Student: The target is 6,7-dimethyl-8-ribityllumazine synthase from Actinomycetes.

Target sequence: MAGSKKTPEAPLDASGLRIAIVVAEFNARITERLLEGARECLAKDGVPDEAVVVVRVPGSFELPLAAQILAGRGVDAIVALGCVVRGDTPHFEYVSQAATYGLQRVALDTGVPVAFGVLTTEDFAQAEARAGGAEGNKGSDAAQTAIEMALLLRSTKS

Starting minibinder: SLEDATPEGARERAEELFRQSKSLREYAKLAQDFLFDVYDELKEAAAEGDEEAARLLKEFMKFAKRFMSDLEERLFEEAQEEAQR

The predicted pose of the binder on its target:
């Protein structure tokens, strides 16, 4: 019998981490599901509720500024959650790029990991599929990445 | 209802929500809730085999895509104007 291809994973000890979540209010029916996934992932890995701060912003364009502010407050990582759905004008590209590049700049400028949980999709069905549907939960994936990067940085500083 | 799921019906309902709203942000919240409620209703009916619901879902998604994109742009412009103060 062929063996499993899954890599054994040691449990991550995230109990000492402080995590910030910034979440866009626009498309809240999607972004709140992303937030639920992120919270579930953090709890599963041992981050207590009191170590998680959630900040809401109007839309995905505002995510980088909020992340930058939170990065200055001693958090170990940031999870950024948003949803941008393509429409008839180039605003989809403008907002998506601003969020993507802005969040990456925050991480590089501050040294605080910023995990990218921003959906950029062609329609609602694609977004829903990735917010707890058939394609998983991008918010959960982002939270897992945030924990992994926070722990990585701690290990490289010791 | 199915009347709300047509582009015309959805537009009429959105206009009612706009007249009820005290601000663009309040309108946006109400309109988004409405659109997602219709989307969920159509998706459930289509999954149960309602062919009209499945066809309406396609048309509604096209309408909703454009509507939400315009709404996001309007909110963006309002936020930028507030930041200029």
């Amino acid at each position: 019998m062929a063996g499993s291809k899954k890599t054994p994973e040691a449990p991550l000890d995230a109990s000492g981490l402080r995590i910030a979540i910034v979440v866009a209010e626009f498309n809240a029916r999607i972004t709140e599901r992303l937030l639920e996934g992120a919270r579930e992932c953090l709890a599963k890995d041992g981050v207590p509720d009191e170590a998680v701060v959630v900040v809401r912003v109007p839309g995905s364009f505002e995510l980088p500024l909020a992340a930058q502010i939170l990065a200055g407050r001693g958090v170990d990582a940031i999870v950024a959650l948003g949803c941008v759905v393509r429409g008839d004008t180039p605003h989809f590209e403008y907002v998506s790029q601003a969020a993507t590049y802005g969040l990456q700049r925050v991480a590089l400028d501050t040294g605080v990991p910023v995990a990218f949980g921003v959906l950029t999709t062609e329609d609602f069905a694609q977004a829903e599929a990735r917010a707890g549907g058939a394609e998983g939960n991008k918010g959960s994936d982002a939270a897992q990445t945030a924990i992994e990067m926070a722990l990585l940085l701690r290990s490289t500083k010791s | 209802s199915l009347e709300d799921a047509t582009p015309e019906g959805a537009r009429e309902r959105a206009e009612e929500l706009f007249r009820q709203s005290k601000s663009l942000r309040e309108y946006a919240k109400l309109a988004q809730d409405f659109l997602f409620d219709v989307y969920d209703e159509l998706k459930e009916a289509a999954a149960e085999g309602d062919e009209e619901a499945a066809r309406l879902l396609k048309e509604f998604m096209k309408f909703a895509k454009r509507f939400m994109s315009d709404l996001e742009e309007r909110l963006f412009e309002e936020a930028q104007e507030e930041a200029q103060r």

All structures and mutation effects here come from computation, not from experimental measurement.

The first candidate is D33Q+L71F. The binder's Asp33 only grazes target Arg29, while its Leu71 rests against target Phe26. What happens?

Tutor: It comes out far behind the starting design in the prediction, with no reliable placement on the target. A rigid phenylalanine may crowd Phe26, but either mutation could be responsible. The starting design is the current lead.

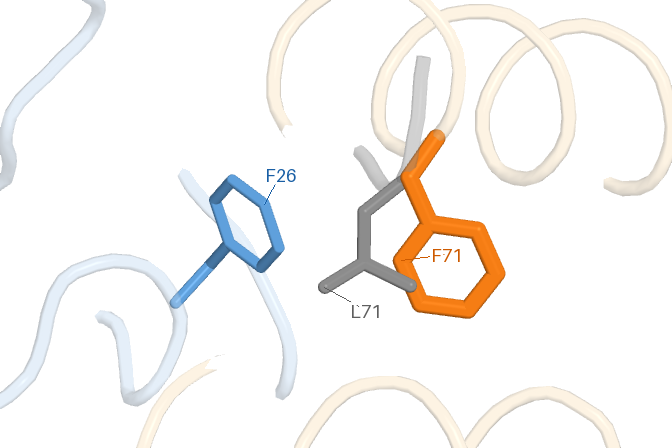
L71F is shown beside target Phe26, with the old side chain gray, the new one orange and target residues blue, as in all close-ups. Dashes in these pictures mark polar contacts in a single prediction; only those that persist from model to model count as bonds in the text.

Student: What about Q32L+M68I? Binder Gln32 lies against target Phe26 and hydrogen-bonds to the backbone of target Asn27. Binder Met68 touches the target's Phe26 and Phe124.

Tutor: This pair is predicted to bind much worse, and its position is uncertain. Leucine's side chain cannot make that hydrogen bond, and the shorter, branched isoleucine may not reach both rings. Their effects cannot be separated.

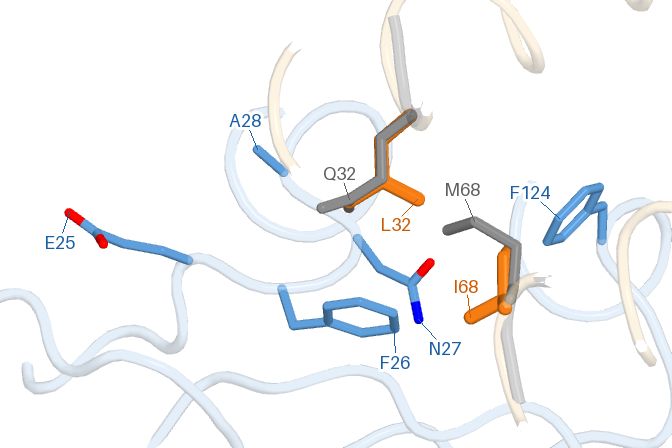
Q32L+M68I is laid onto the earlier design's pose, near target Phe26, Asn27 and Phe124.

Student: Binder Met61, on helix 3, just brushes target Asp123 and Ala125. How does M61V do?

Tutor: It comes out about level in the prediction, so the current lead stays. Valine makes no lasting contact with the target, which suggests that methionine's light touch contributes little.

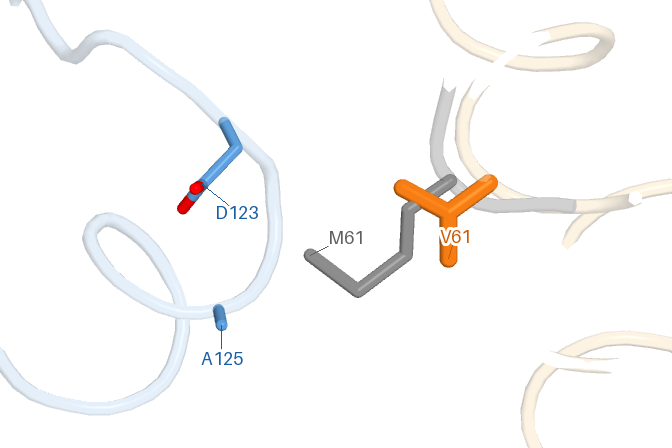
M61V is shown with target Asp123 and Ala125.

Student: And M68F alone, replacing the binder methionine that spans target Phe26 and Phe124?

Tutor: That candidate is predicted to bind worse. The new ring keeps Phe124 but loses Phe26, and a hydrogen bond gained between binder Gln32 and target Asn27 does not make up the difference. Methionine's flexible chain probably bridges the two aromatic residues in a way a rigid ring cannot.

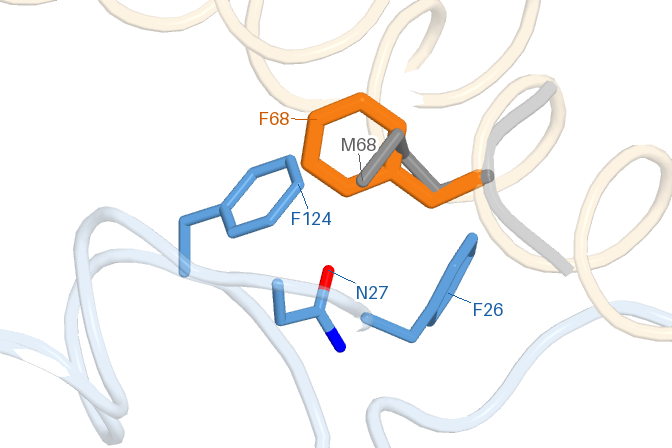
M68F is shown with target Phe26, Asn27 and Phe124.

Student: Binder Ser69 sits against Gly87 in a target loop. What does S69A do?

Tutor: Predicted binding is essentially unchanged, and serine stays. Alanine skims target Val85 and Gly87, while binder Met61 gains contact with target Phe124. The hydroxyl seems dispensable, at least when the replacement is also small.

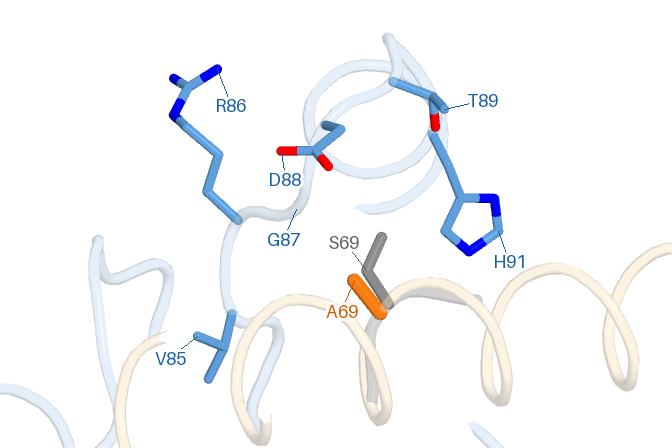
S69A is shown beside target residues Val85 through Thr89, and His91.

Student: Next is D33Y+E72Q. Binder Asp33 lightly touches target Arg29, and binder Glu72 lies against target Phe26 and His91.

Tutor: The prediction puts it far behind, without a dependable bound arrangement. Tyrosine adds bulk at the edge of the interface, while glutamine keeps roughly glutamate's shape but removes its charge. Either change might be the costly one.

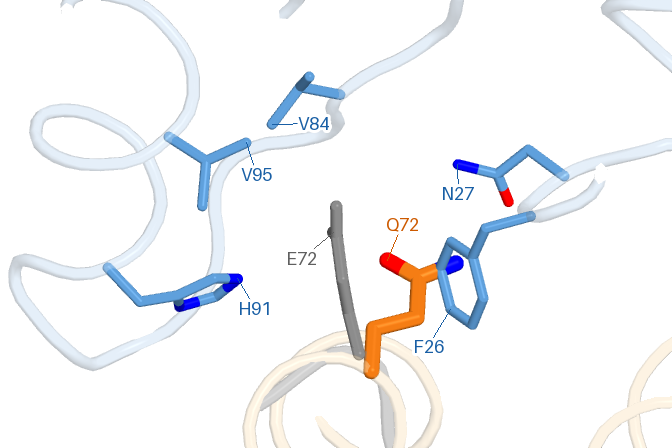
E72Q is laid onto the earlier design's pose, among target Phe26, Val84, His91 and Val95.

Student: Binder Lys65 runs along target Arg86 and Gly87 and hydrogen-bonds to the backbone of target Glu122. How does K65F fare?

Tutor: It is predicted to bind much worse, and no convincing complex emerges. Lysine offers a flexible chain with a hydrogen-bond donor at its tip. Phenylalanine has neither feature, which probably makes it a poor match for this polar stretch.

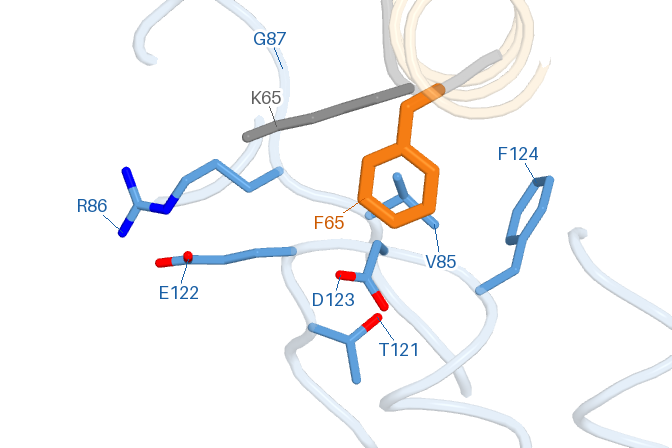
K65F is shown with target Arg86, Gly87, Glu122 and Phe124.

Student: What about F18K+A64M? Binder Phe18, on helix 1, has no lasting target contact, and binder Ala64, on helix 3, only just reaches target Phe124.

Tutor: This candidate comes out far ahead in the prediction and becomes the current lead, carrying both mutations forward. Met64 now nestles against Phe124, while Lys18 makes no regular contact with the target. The longer nonpolar side chain plausibly fills space beside the ring that alanine leaves empty. Still, Lys18 could help indirectly, so neither mutation gets sole credit.

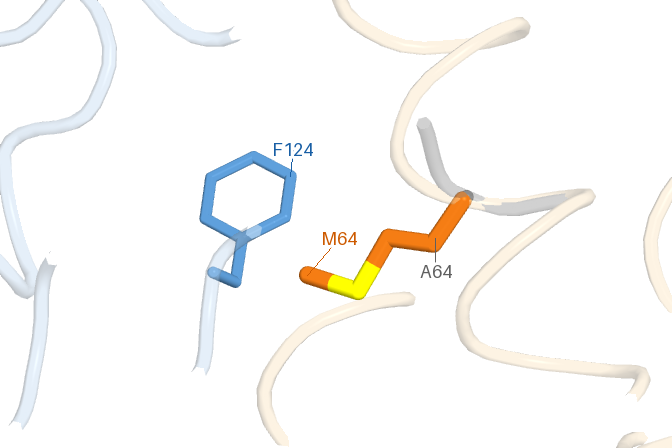
A64M is shown beside target Phe124.

Student: From that design, what does E72K do? The binder's glutamate still touches target Phe26 and His91.

Tutor: It falls far behind in the prediction, and the binder cannot be placed with confidence. A longer, positively charged side chain may not suit the space beside His91. A preference for negative charge would also fit the candidate containing E72Q, though that one has a second mutation.

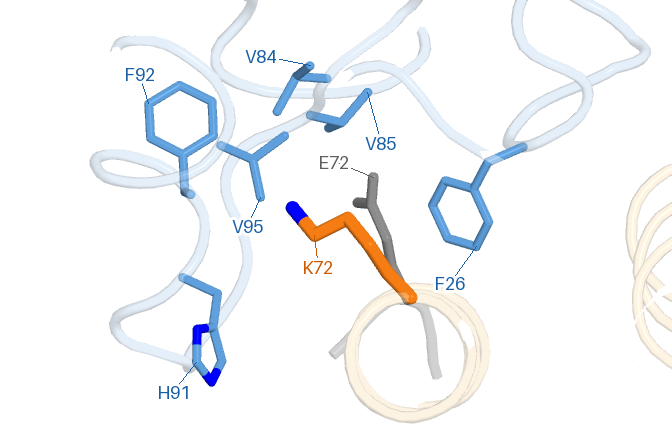
E72K is shown with target Phe26, Val84, His91 and Phe92.

Student: Consider Q32K+K43R. Binder Gln32 contacts target Phe26 and the Asn27 backbone, and binder Lys43 forms a salt bridge with target Glu128.

Tutor: It is predicted to bind much worse, with no trustworthy pose to inspect. Lysine at 32 puts a charge where a neutral amide fits, and arginine at 43 keeps the charge but alters its geometry. Both candidates that replace Gln32 lose heavily, which hints that it matters, but neither isolates it.

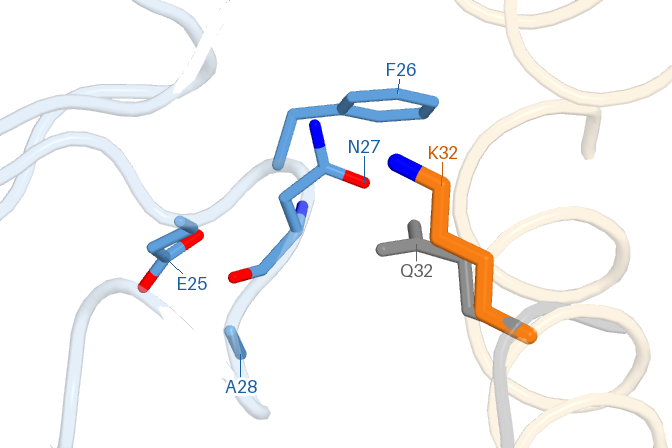
Q32K is laid onto the earlier design's pose, beside target Glu25, Phe26, Asn27 and Ala28.

Student: In the current lead, binder Phe76 on helix 3 leans on target Phe61 and His91. What happens with F76L?

Tutor: It is predicted to bind better and becomes the current lead. Leucine keeps the contact with Phe61 and gives up His91, which now hydrogen-bonds to binder Glu72. The smaller side chain may leave room for that polar pair to line up while still covering the nonpolar ring.

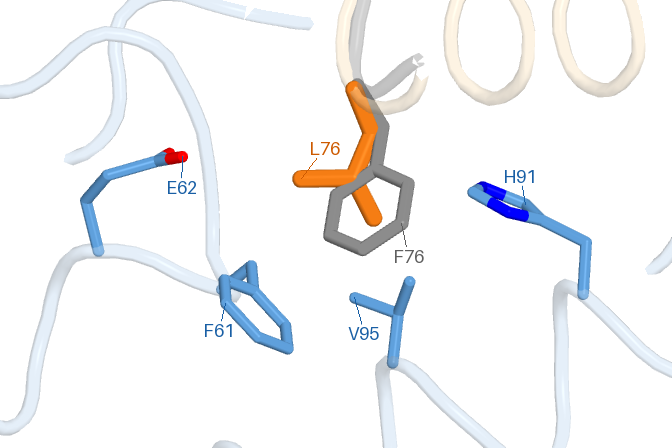
F76L is shown with target Phe61, Glu62, His91 and Val95.

Student: And D33N+L76F? Binder Asp33 grazes target Arg29, and binder Leu76 rests on target Phe61.

Tutor: That comes out behind in the prediction, so Asp33 and Leu76 stay. Asn33 still grazes Arg29. Phe76 regains target His91, and the hydrogen bond between that histidine and binder Glu72 disappears. This mirrors the previous candidate, so the returning ring probably explains the loss, although asparagine's own effect is unknown.

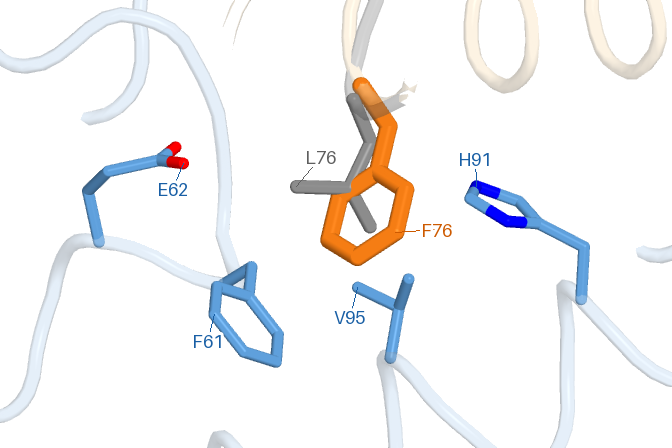
L76F is shown with target Phe61, Glu62, His91 and Val95.

Student: How about L71Q, at the binder leucine that sits against target Phe26?

Tutor: Predicted binding is much worse, and the binder finds no well-defined position. A polar amide is probably a poor substitute for hydrocarbon against this ring. The earlier candidate containing L71F suggests that shape may count too, though its other mutation clouds the comparison.

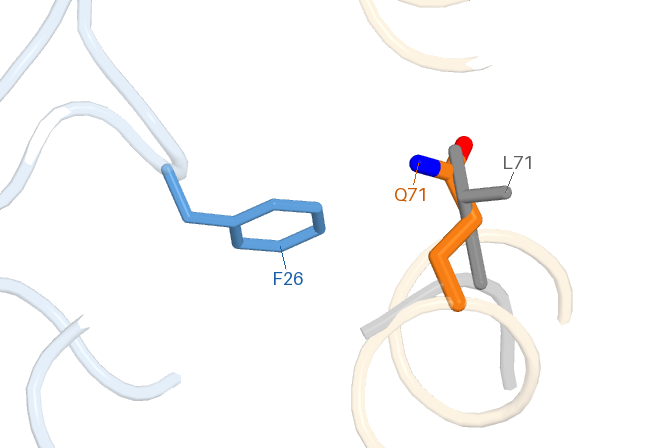
L71Q is laid onto the earlier design's pose, next to target Phe26.

Student: What does K43V do? That binder lysine, on helix 2, pairs with target Glu128.

Tutor: The candidate lands far behind in the prediction, with its docking unresolved. Valine cannot form the salt bridge, and its branched side chain is less favorable in a helix. Either could contribute. The candidate containing K43R leaves open whether any positive residue would serve.

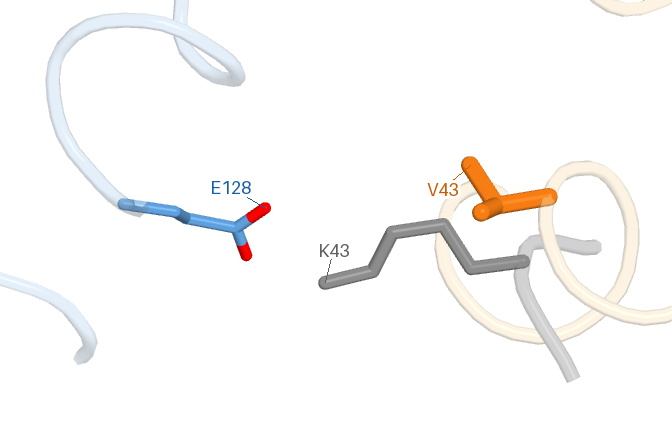
K43V is shown beside target Glu128.

Student: What about F36L+K65R? Binder Phe36 fits against target Arg29, Ile30 and Phe124. In the current lead, binder Lys65 touches target Phe124 and hydrogen-bonds to the Glu122 backbone.

Tutor: It is predicted to bind much worse and yields no credible bound structure. Leucine may underfill the space the ring occupies, and arginine's broad tip may fit poorly where lysine's does. The blame cannot be assigned, but keeping each residue's chemical class is not enough here.

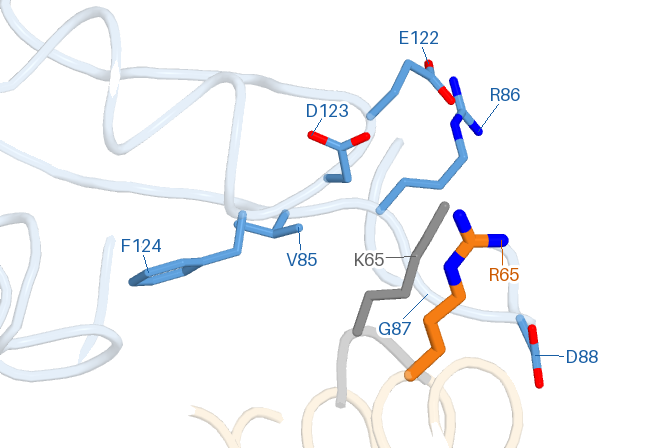
K65R is shown with target Arg86, Gly87, Glu122 and Phe124.

Student: Which design is best overall?

Tutor: The one carrying F18K+A64M+F76L. It is predicted to bind far better than the starting design, and its interface is modelled with confidence.

Final sequence: SLEDATPEGARERAEELKRQSKSLREYAKLAQDFLFDVYDELKEAAAEGDEEAARLLKEFMKFMKRFMSDLEERLLEEAQEEAQR

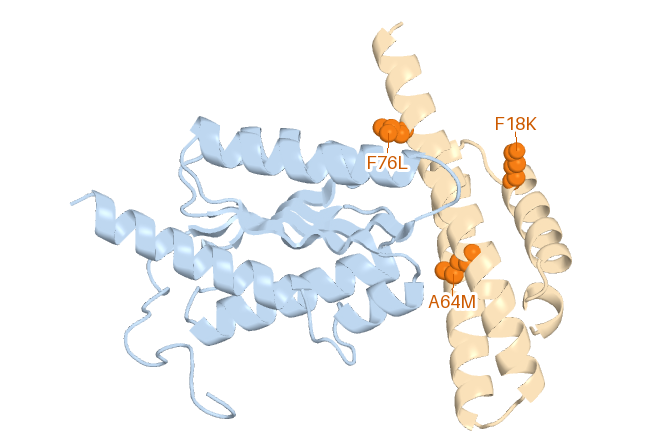
The whole final complex is shown with the target pale blue, the binder pale orange and the side chains that differ from the start as orange spheres.

Student: So what does this target want from a binder?

Tutor: The predictions favor well-fitted nonpolar side chains on helices 2 and 3, covering the target's aromatic rings. Binder Phe36 and Met64 meet target Phe124, binder Leu71 and Leu75 meet target Phe26, and the binder's flexible Met68 spans both. Against target Phe61, leucine is favored over phenylalanine at binder position 76.

Polar partners surround that core. Binder Gln32 and Lys65 hydrogen-bond to the target backbone, binder Glu72 pairs with target His91, and binder Lys43 with target Glu128. The model also links binder Asp37 and Asp40 to target Arg29, binder Tyr39 to target Glu128, and binder Arg66 to target Asp88, though no candidate tests them.

Binder positions 61 and 69 tolerate the smaller residues tried. The predictions argue against aromatic rings at 65 or 68, a polar residue at 71, a positive charge at 72, and trading the lysine at 43 for a short nonpolar side chain.